The target is an activator of Hsp90 ATPase homologue 1/2-like C-terminal domain-containing protein from Micrococcaceae.

Target sequence: MPIINKSLDAADRRLTHNWSMAAPPERIWWGLTDSEALPRWLGQLTSGSFLVGNAITIQHAEGYFCSSRIQECEPERILGMTWEFPDEPLSRVRIVLTPAGGPTHLALQHEGLGNQAADYLPGWHTHLLYLEALLLGQPRSMADFWTTYEGLADS

Starting binder, a 71-residue minibinder: SFFLSFFLLAYIPDDFTYEELEKVLKAAKKLYEKNKDDPKARERLEIQIRELQKRLEEAEKRGGRGGRRRR

The predicted pose of the binder on its target:
Amino acid sequence: MPIINKSLDAADRRLTHNWSMAAPPERIWWGLTDSEALPRWLGQLTSGSFLVGNAITIQHAEGYFCSSRIQECEPERILGMTWEFPDEPLSRVRIVLTPAGGPTHLALQHEGLGNQAADYLPGWHTHLLYLEALLLGQPRSMADFWTTYEGLADS
Amino acid sequence: SFFLSFFLLAYIPDDFTYEELEKVLKAAKKLYEKNKDDPKARERLEIQIRELQKRLEEAEKRGGRGGRRRR
């Protein structure tokens, strides 16, 4: 199974996702950072670049943008950044890639979400399914995103 | 209620077909009805719905239903 686990901490302040992705670290890094890859699983990079100290903006919907400041960027290994949507508290995402003899382990941690962590947990599950499909060369249609999310949130 | 964020709206690529746009529009309208007690969510969904309707009208002018993805 590509997903290994997902969990919330006891105070619902932080979530984690652990995945075994059937791709080498360099292909996963492409998925995480490339302006042609990002819209197939997350959103459109509209400004900035993935360099420590830079800000980036990713459009997730019409008029709806996530602003992030890059805090860690070790290509093919670590991406850490702030995460700020309108009307949400500032939070932080950290992704660590670890080669595992064929597949790559992807560890995602998102903290600072407060009461939103419970909704973000299935949100990340849905987005990471889309990333996995893209990495395998079989991108899912974004038209099915809400149905997929609803199925995961309701379980 | 809580937001047109990360998990309620999906990014809609510029190369969506007419059929994909119709599917997303139907989903957005369902979410609009589900959020009748959340004026902020409804306002943001209205923006998305208007954009989807505009893109459907543009696709219809170019040969409409069953239109092929642009290459």
């Amino acid at each position: 199974m590509p997903i290994i686990n997902k969990s919330l901490d006891a105070a619902d302040r932080r979530l984690t996702h652990n995945w075994s992705m059937a791709a080498p670290p360099e292909r996963i890094w492409w998925g995480l950072t490339d302006s042609e890859a990002l819209p197939r699983w997350l959103g459109q990079l509209t400004s900035g670049s993935f360099l420590v100290g830079n800000a980036i903006t990713i459009q997730h919907a019409e008029g709806y943008f996530c602003s992030s400041r890059i805090q860690e960027c070790e290509p093919e290994r670590i991406l850490g950044m702030t995460w700020e949507f309108p009307d949400e508290p500032l939070s932080r995402v950290r992704i660590v890639l670890t080669p595992a003899g064929g597949p790559t382990h992807l560890a995602l941690q998102h903290e600072g979400l407060g009461n939103q962590a419970a909704d973000y947990l299935p949100g990340w599950h849905t987005h990471l399914l889309y990333l996995e499909a893209l990495l395998l060369g079989q991108p899912r249609s974004m038209a099915d995103f809400w149905t997929t999310y609803e199925g995961l949130a309701d379980s | 209620s809580f937001f047109l964020s990360f998990f309620l709206l999906a990014y809609i690529p510029d190369d969506f077909t007419y059929e994909e746009l119709e599917k997303v529009l139907k989903a957005a309208k369902k979410l609009y009805e589900k959020n009748k007690d959340d004026p902020k969510a409804r306002e943001r969904l209205e923006i998305q719905i208007r954009e989807l309707q505009k893109r459907l009208e543009e696709a219809e002018k170019r040969g409409g239903r069953g239109g092929r993805r642009r290459r």

Every structure and every change in binding described here was computed by a structure prediction model; nothing was measured in the lab.

The first candidate carried Leu4Trp + Ile47Tyr, and its predicted binding was essentially unchanged, so the parent sequence stayed as it was. Binder residue 4, in the N-terminal loop, had no steady target contact as either leucine or tryptophan. On helix 2, Ile47 lay against target Glu62, and so did Tyr47. Larger aromatic side chains probably added little because neither gained a lasting partner of its own.

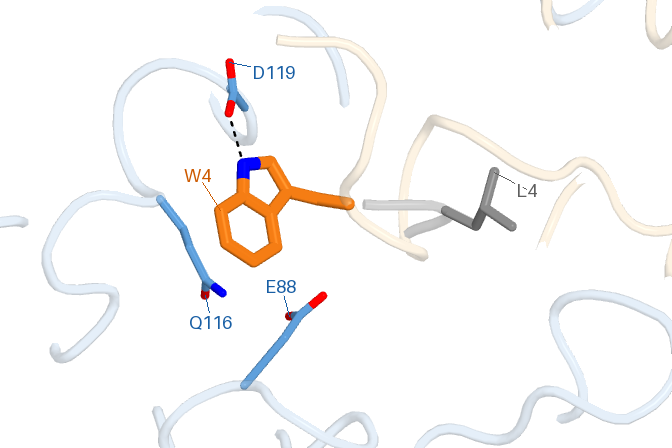
Leu4Trp, with the old side chain gray, the new one orange and target residues Glu88, Gln116 and Asp119 blue; the old binder is laid onto the new pose. These views use one predicted model apiece and draw its polar contacts as dashes; the description keeps to bonds found in a majority of the models.

Next came Phe16Met, alone. It is predicted to bind more tightly, and it became part of the parent sequence. Residue 16 sits in the loop just before helix 1. Phenylalanine touched target Met142 and Ala143 there, and methionine touched the same two. Both side chains are nonpolar, so the chemistry still suits the patch, but the contacts don't explain the gain.

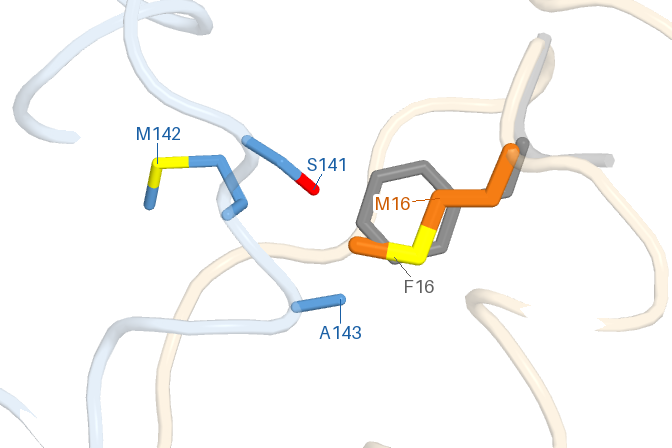
Phe16Met beside target residues Ser141, Met142 and Ala143.

Leu8Ile + Glu20Trp followed, tried on the updated parent. Predicted binding was far weaker, and the pair was dropped. In the parent, loop residue Leu8 lay against target Trp146 and made a backbone hydrogen bond to it, while Glu20 on helix 1 hydrogen-bonded to Ser141 and touched Ala143. The model gave no reliable pose for the variant, so neither substitution can be singled out. One possible factor is the swap of a charged glutamate for a bulky, mostly nonpolar tryptophan.

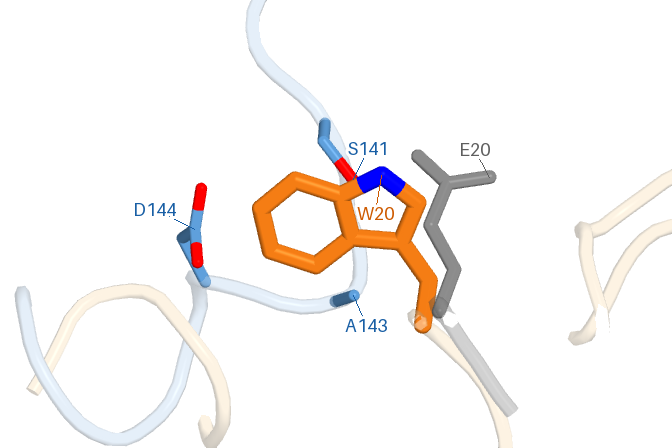
Glu20Trp near target residues Ser141, Ala143 and Asp144, with the variant laid onto the earlier design's pose.

The next candidate combined Phe7Leu + Glu20Ala. It was far inferior by the score, and the parent was kept. Phe7, in the loop, had rested on target Asp119 and Tyr149; Leu7 kept Tyr149, swapped Asp119 for Gly123 and gained a backbone hydrogen bond to Trp146. Ala20 lost the hydrogen bond to Ser141 and nearly all contact with Ala143. Less aromatic surface at 7 and lost polarity at 20 could both have contributed, and this pair can't separate them.

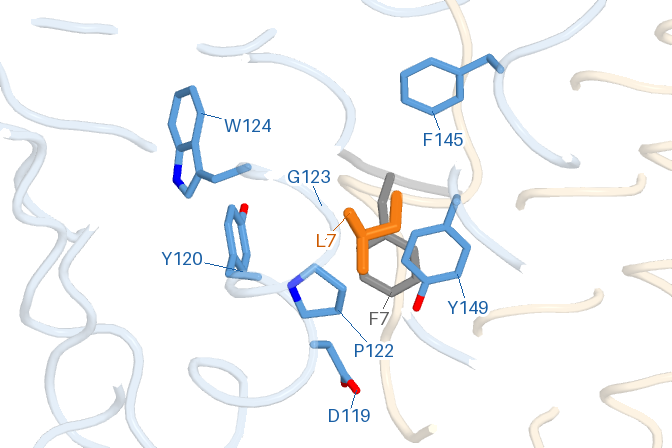
Phe7Leu among target residues Asp119, Tyr120, Pro122, Gly123, Trp124, Phe145 and Tyr149.

Leu31Met + Arg44Ala came out level with the parent, which was retained. On helix 1, Met31 stayed against target Trp146, just as Leu31 had. On helix 2, Arg44 had paired its positive charge with Asp87 and touched Tyr64; alanine kept only the Tyr64 contact. Losing that salt bridge was apparently tolerated in this pairing, though a small benefit from Met31 could be hiding a small cost.

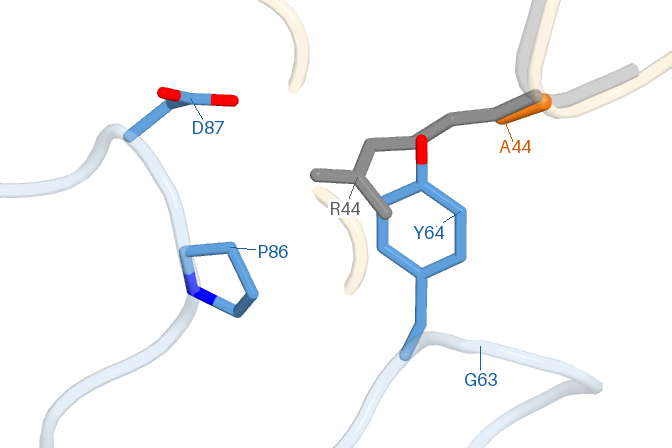
Arg44Ala near target residues Gly63, Tyr64, Pro86 and Asp87.

Ala10Pro, a single loop substitution, is predicted to be harmless but no improvement, so it wasn't carried forward. Ala10 had touched target Phe145, and Pro10 reached Met142, Phe145 and Trp146. Phe6, meanwhile, lost contacts with Trp83, Tyr120 and Gly123. The extra nonpolar contact at 10 may have been offset by those losses.

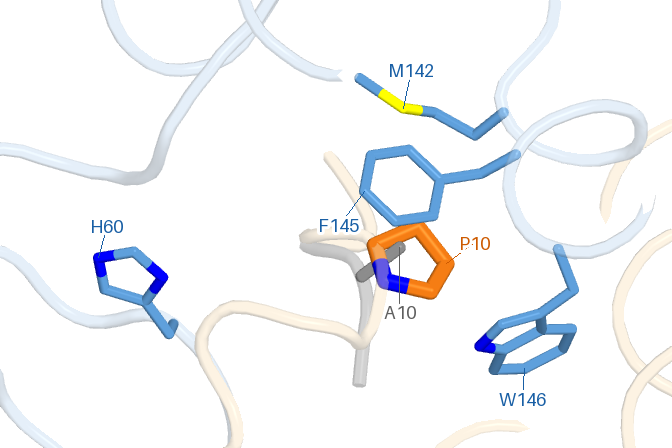
Ala10Pro with target residues His60, Met142, Phe145 and Trp146.

Ser5His + Met16Val also made no real difference to predicted binding, and the parent stood. In the loop, Ser5 had only grazed target Tyr64, Glu88 and Tyr120, and His5 had no steady contact at all. Val16 lost Met16's hold on Met142 and Ala143. Valine is shorter than methionine, which may explain the lost reach, yet the score barely registered it.

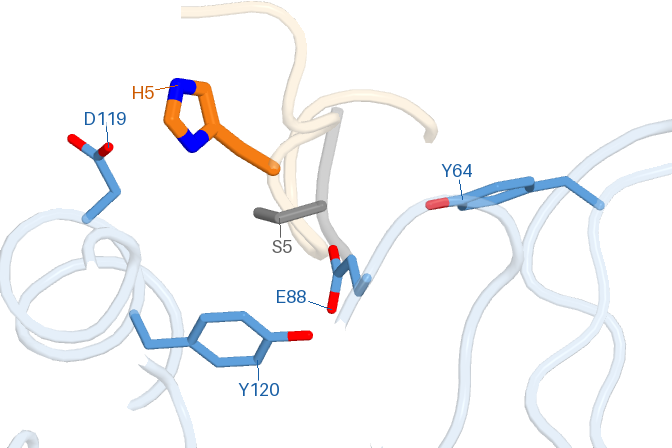
Ser5His near target residues Tyr64, Glu88, Asp119 and Tyr120.

Phe7Lys was then tried by itself. This candidate is predicted to bind more weakly, so phenylalanine stayed. Lys7 gave up the parent's contacts with target Asp119 and Tyr149 and took a hydrogen bond and contact with His127 instead. The likely reason is that a flexible, charged chain can't replace the nonpolar aromatic surface of phenylalanine.

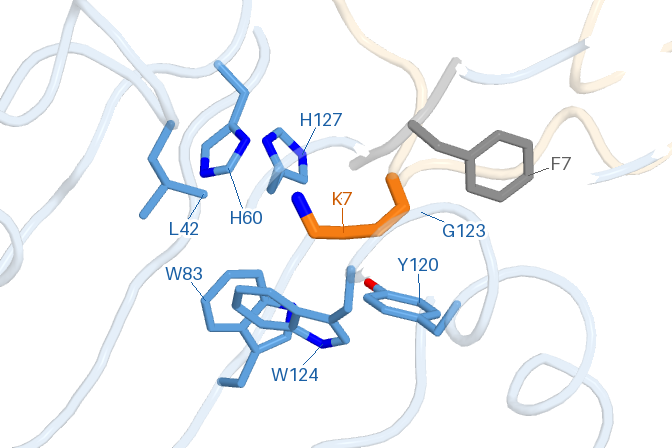
Phe7Lys with target residues Leu42, His60, Trp83, Tyr120, Gly123, Trp124 and His127.

With Leu8Asn, predicted binding held steady, and the parent didn't change. The binder's pose shifted: residue 8 lost its contact and backbone hydrogen bond with target Trp146, while the asparagine side chain hydrogen-bonded to Tyr149 and to the backbone of Asp119. New polar contacts seem to have roughly paid for the lost nonpolar one.

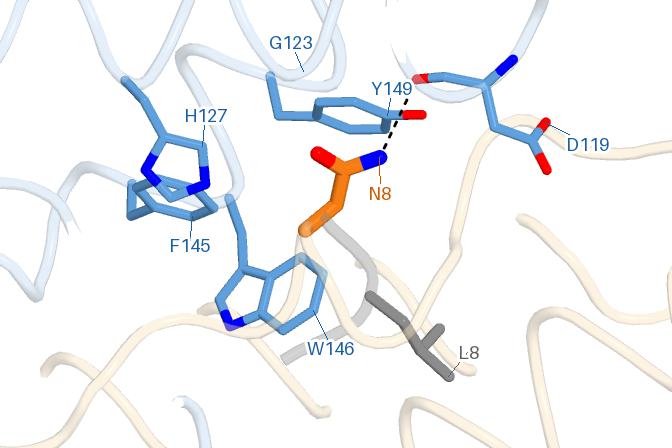
Leu8Asn among target residues Asp119, Gly123, His127, Phe145, Trp146 and Tyr149.

Ala10Met + Asp15Gln is expected to hurt badly, and it was set aside. Met10 actually widened its contacts, from target Phe145 alone to Met142, Phe145 and Trp146. Gln15, still in the loop, lost the salt bridge that Asp15 had made with Arg40. Glutamine carries no charge to pair with arginine, which is a plausible cause, but the two substitutions were not tested apart.

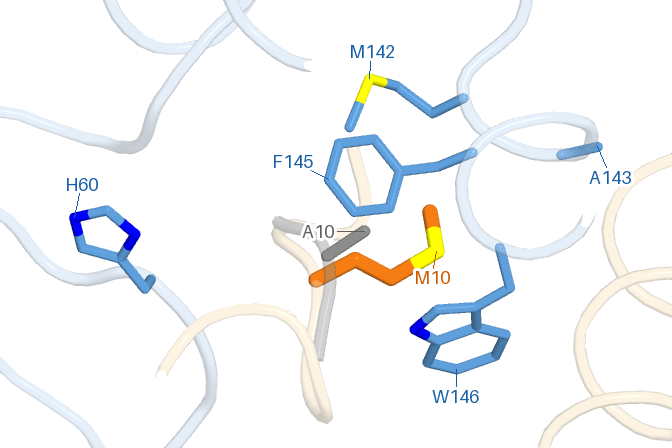
Ala10Met with target residues His60, Met142, Ala143, Phe145 and Trp146.

Asp15Ala + Lys23Asn likewise proved far inferior by the score, leaving the parent in place. Asp15 had been paired with target Arg40, and helix 1 residue Lys23 had been paired with Asp144 while touching Ala143. Both substitutions remove a charge that had an opposite partner, which probably matters, but no reliable pose was predicted and the shares can't be divided.

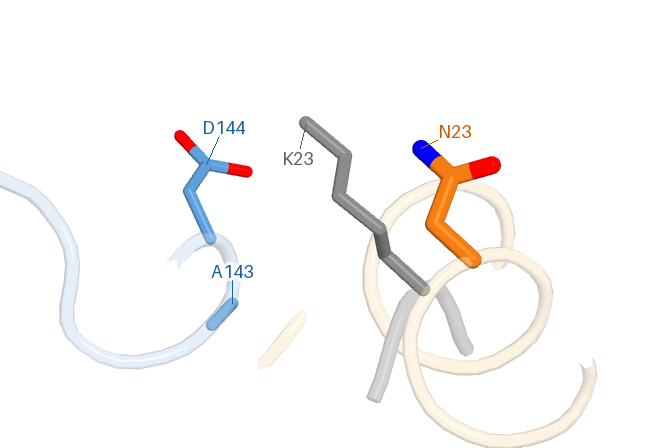
Lys23Asn near target residues Ala143 and Asp144.

Leu8Pro + Leu31Met is predicted to be helpful, and both substitutions joined the parent sequence. Pro8 kept the backbone hydrogen bond to target Trp146 and now rested on Phe145 and Tyr149. Met31 held Trp146 and added Thr147 and Glu150. The pose shifted too, bringing Leu9 onto His60, Ala10 onto Trp146 and Val24 onto Met142, while Phe6 lost Trp83, Phe85 and Gly123. The broader nonpolar contact may account for the gain, but credit can't be split between the two.

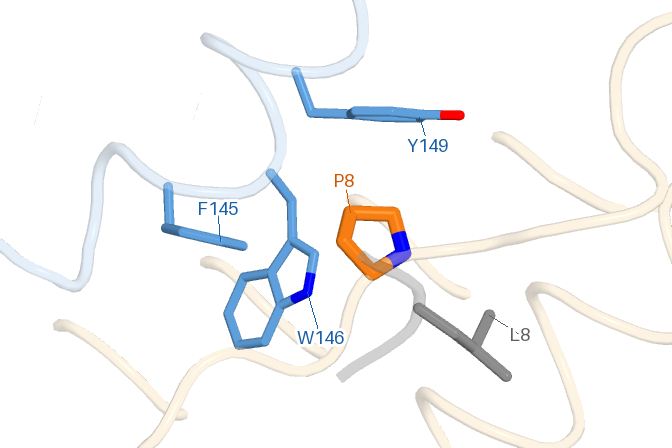
Leu8Pro with target residues Phe145, Trp146 and Tyr149.

Phe7Lys was repeated on this new parent. Predicted binding was far weaker, a larger drop than before, and the substitution was rejected. In the shifted pose Phe7 lay against target Trp146 and Tyr149, whereas Lys7 only brushed Tyr149. Two aromatic partners probably favor another aromatic over a charged chain.

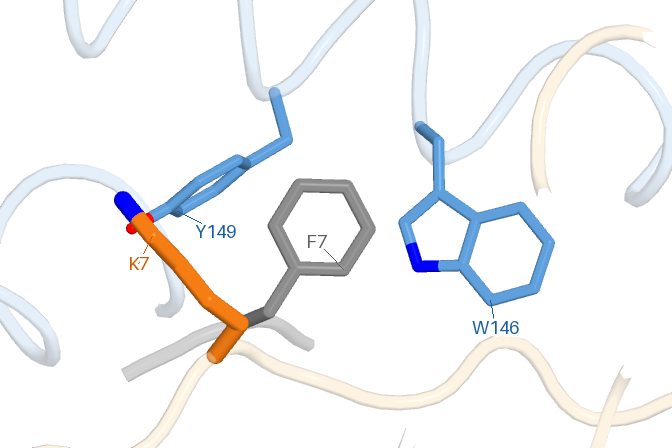
Phe7Lys beside target residues Trp146 and Tyr149.

Lys23Arg is predicted to be harmful, and the parent kept its lysine. That is surprising at the site itself: Lys23 had only skimmed target Ala143, while Arg23 gained a hydrogen bond to Ser141 and a salt bridge with Asp144. Elsewhere, Tyr11 lost Gln59, Val24 lost Met142 and Ala27 lost Ala143. Those losses may outweigh the new polar contacts.

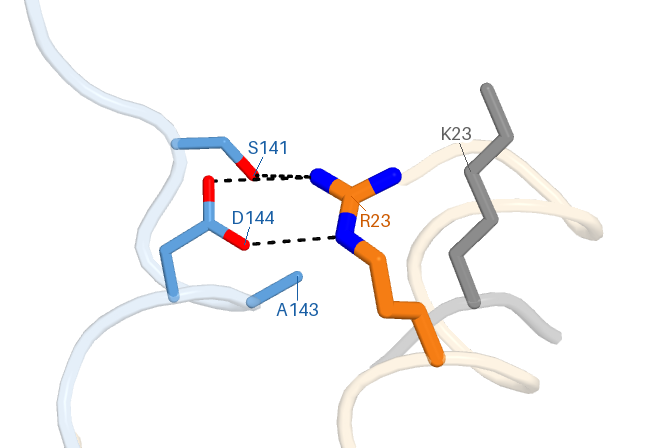
Lys23Arg with target residues Ser141, Ala143 and Asp144.

The next candidate, Ala10Glu + Val24Glu, is expected to hurt severely and went no further. In the parent, loop residue Ala10 touched target Phe145 and Trp146, and Val24 on helix 1 touched Met142, Ala143 and Trp146. No reliable pose was predicted with the glutamates. Placing two negative charges against largely nonpolar surroundings is the probable problem, though either could be the main offender.

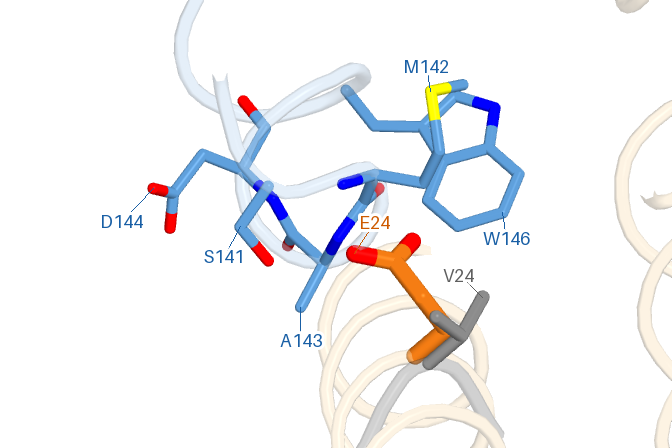
Val24Glu near target residues Ser141, Met142, Ala143, Asp144 and Trp146, with the variant laid onto the earlier design's pose.

Gln48Leu, on helix 2, is predicted to bind far more weakly, so glutamine remained. Gln48 had rested on target Ala61 and Trp146; Leu48 lost Ala61 and only grazed Trp146. The pose moved as well, with Leu9 leaving His60 and Ala10 leaving Trp146. Leucine can't offer glutamine's polar group, which may matter here, but the shift in pose blurs the cause.

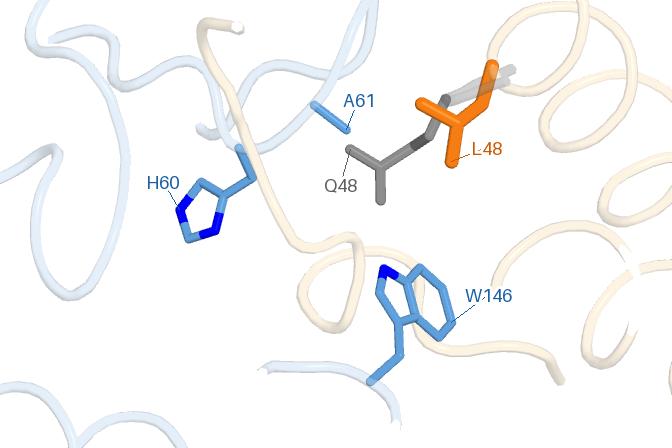
Gln48Leu with target residues His60, Ala61 and Trp146.

Ser5Gly + Phe7Lys was much inferior by the score, and the parent held. Residue 5 merely grazed target Asp119 as serine or glycine. Lys7 lost Trp146 and Tyr149, keeping only a marginal contact with Asp119. Since Phe7Lys alone had already cost about as much on this parent, the lost aromatic surface is the likelier cause.

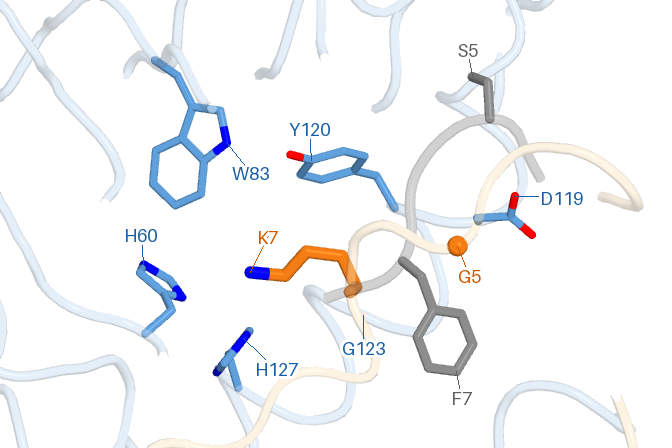
Ser5Gly + Phe7Lys near target residues His60, Trp83, Asp119, Tyr120, Gly123 and His127, with the old binder laid onto the new pose.

Ala28His gave weaker predicted binding and was not adopted. On helix 1, both Ala28 and His28 touched target Trp146, so that contact survived. The pose shifted, however, and the binder lost Asp15's salt bridge with Arg40 and Tyr11's contacts with Gln59 and His60. Histidine's greater bulk may have forced the move.

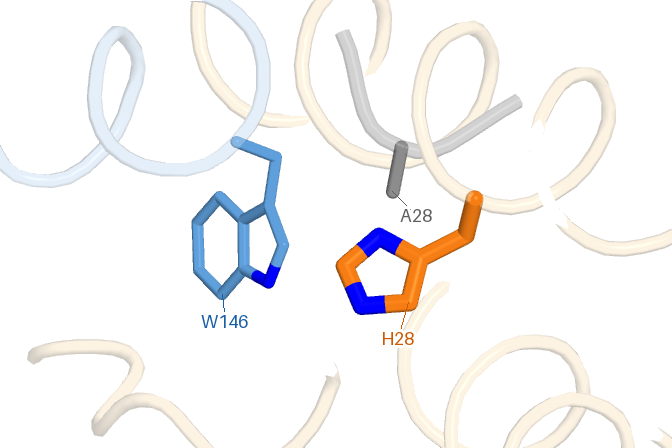
Ala28His beside target residue Trp146.

The overall best is therefore the parent carrying Leu8Pro + Phe16Met + Leu31Met, which is predicted to bind far more tightly than the starting binder.

Final binder: SFFLSFFPLAYIPDDMTYEELEKVLKAAKKMYEKNKDDPKARERLEIQIRELQKRLEEAEKRGGRGGRRRR

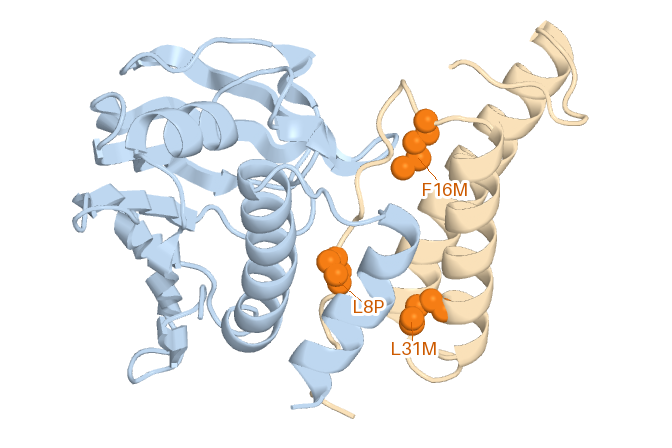
The whole final complex, with the target pale blue, the binder pale orange and the side chains that differ from the start as orange spheres.

For this target, the predictions favor a largely nonpolar binder surface around target Phe145, Trp146 and Tyr149, framed by charge pairs. Position 7 has the clearest lesson: keep phenylalanine, since lysine did worse every time and leucine did worse alongside another substitution. Proline at 8 and methionine at 31 are favored as a pair, and methionine at 16 is favored over phenylalanine, though valine there cost little in company. Keep alanine at 28 and glutamine at 48. Small alanine suits position 10, and proline was tolerated; glutamate at 10 and 24 together is best avoided. Asp15, facing target Arg40, looks worth keeping, because both candidates without it fell sharply, albeit with a second substitution each time. Lysine at 23 is safer than arginine, even though arginine makes more contacts there. Positions 4, 5 and 47 appear forgiving. A new local contact is no guarantee of a gain if the rest of the binder has to move to make it.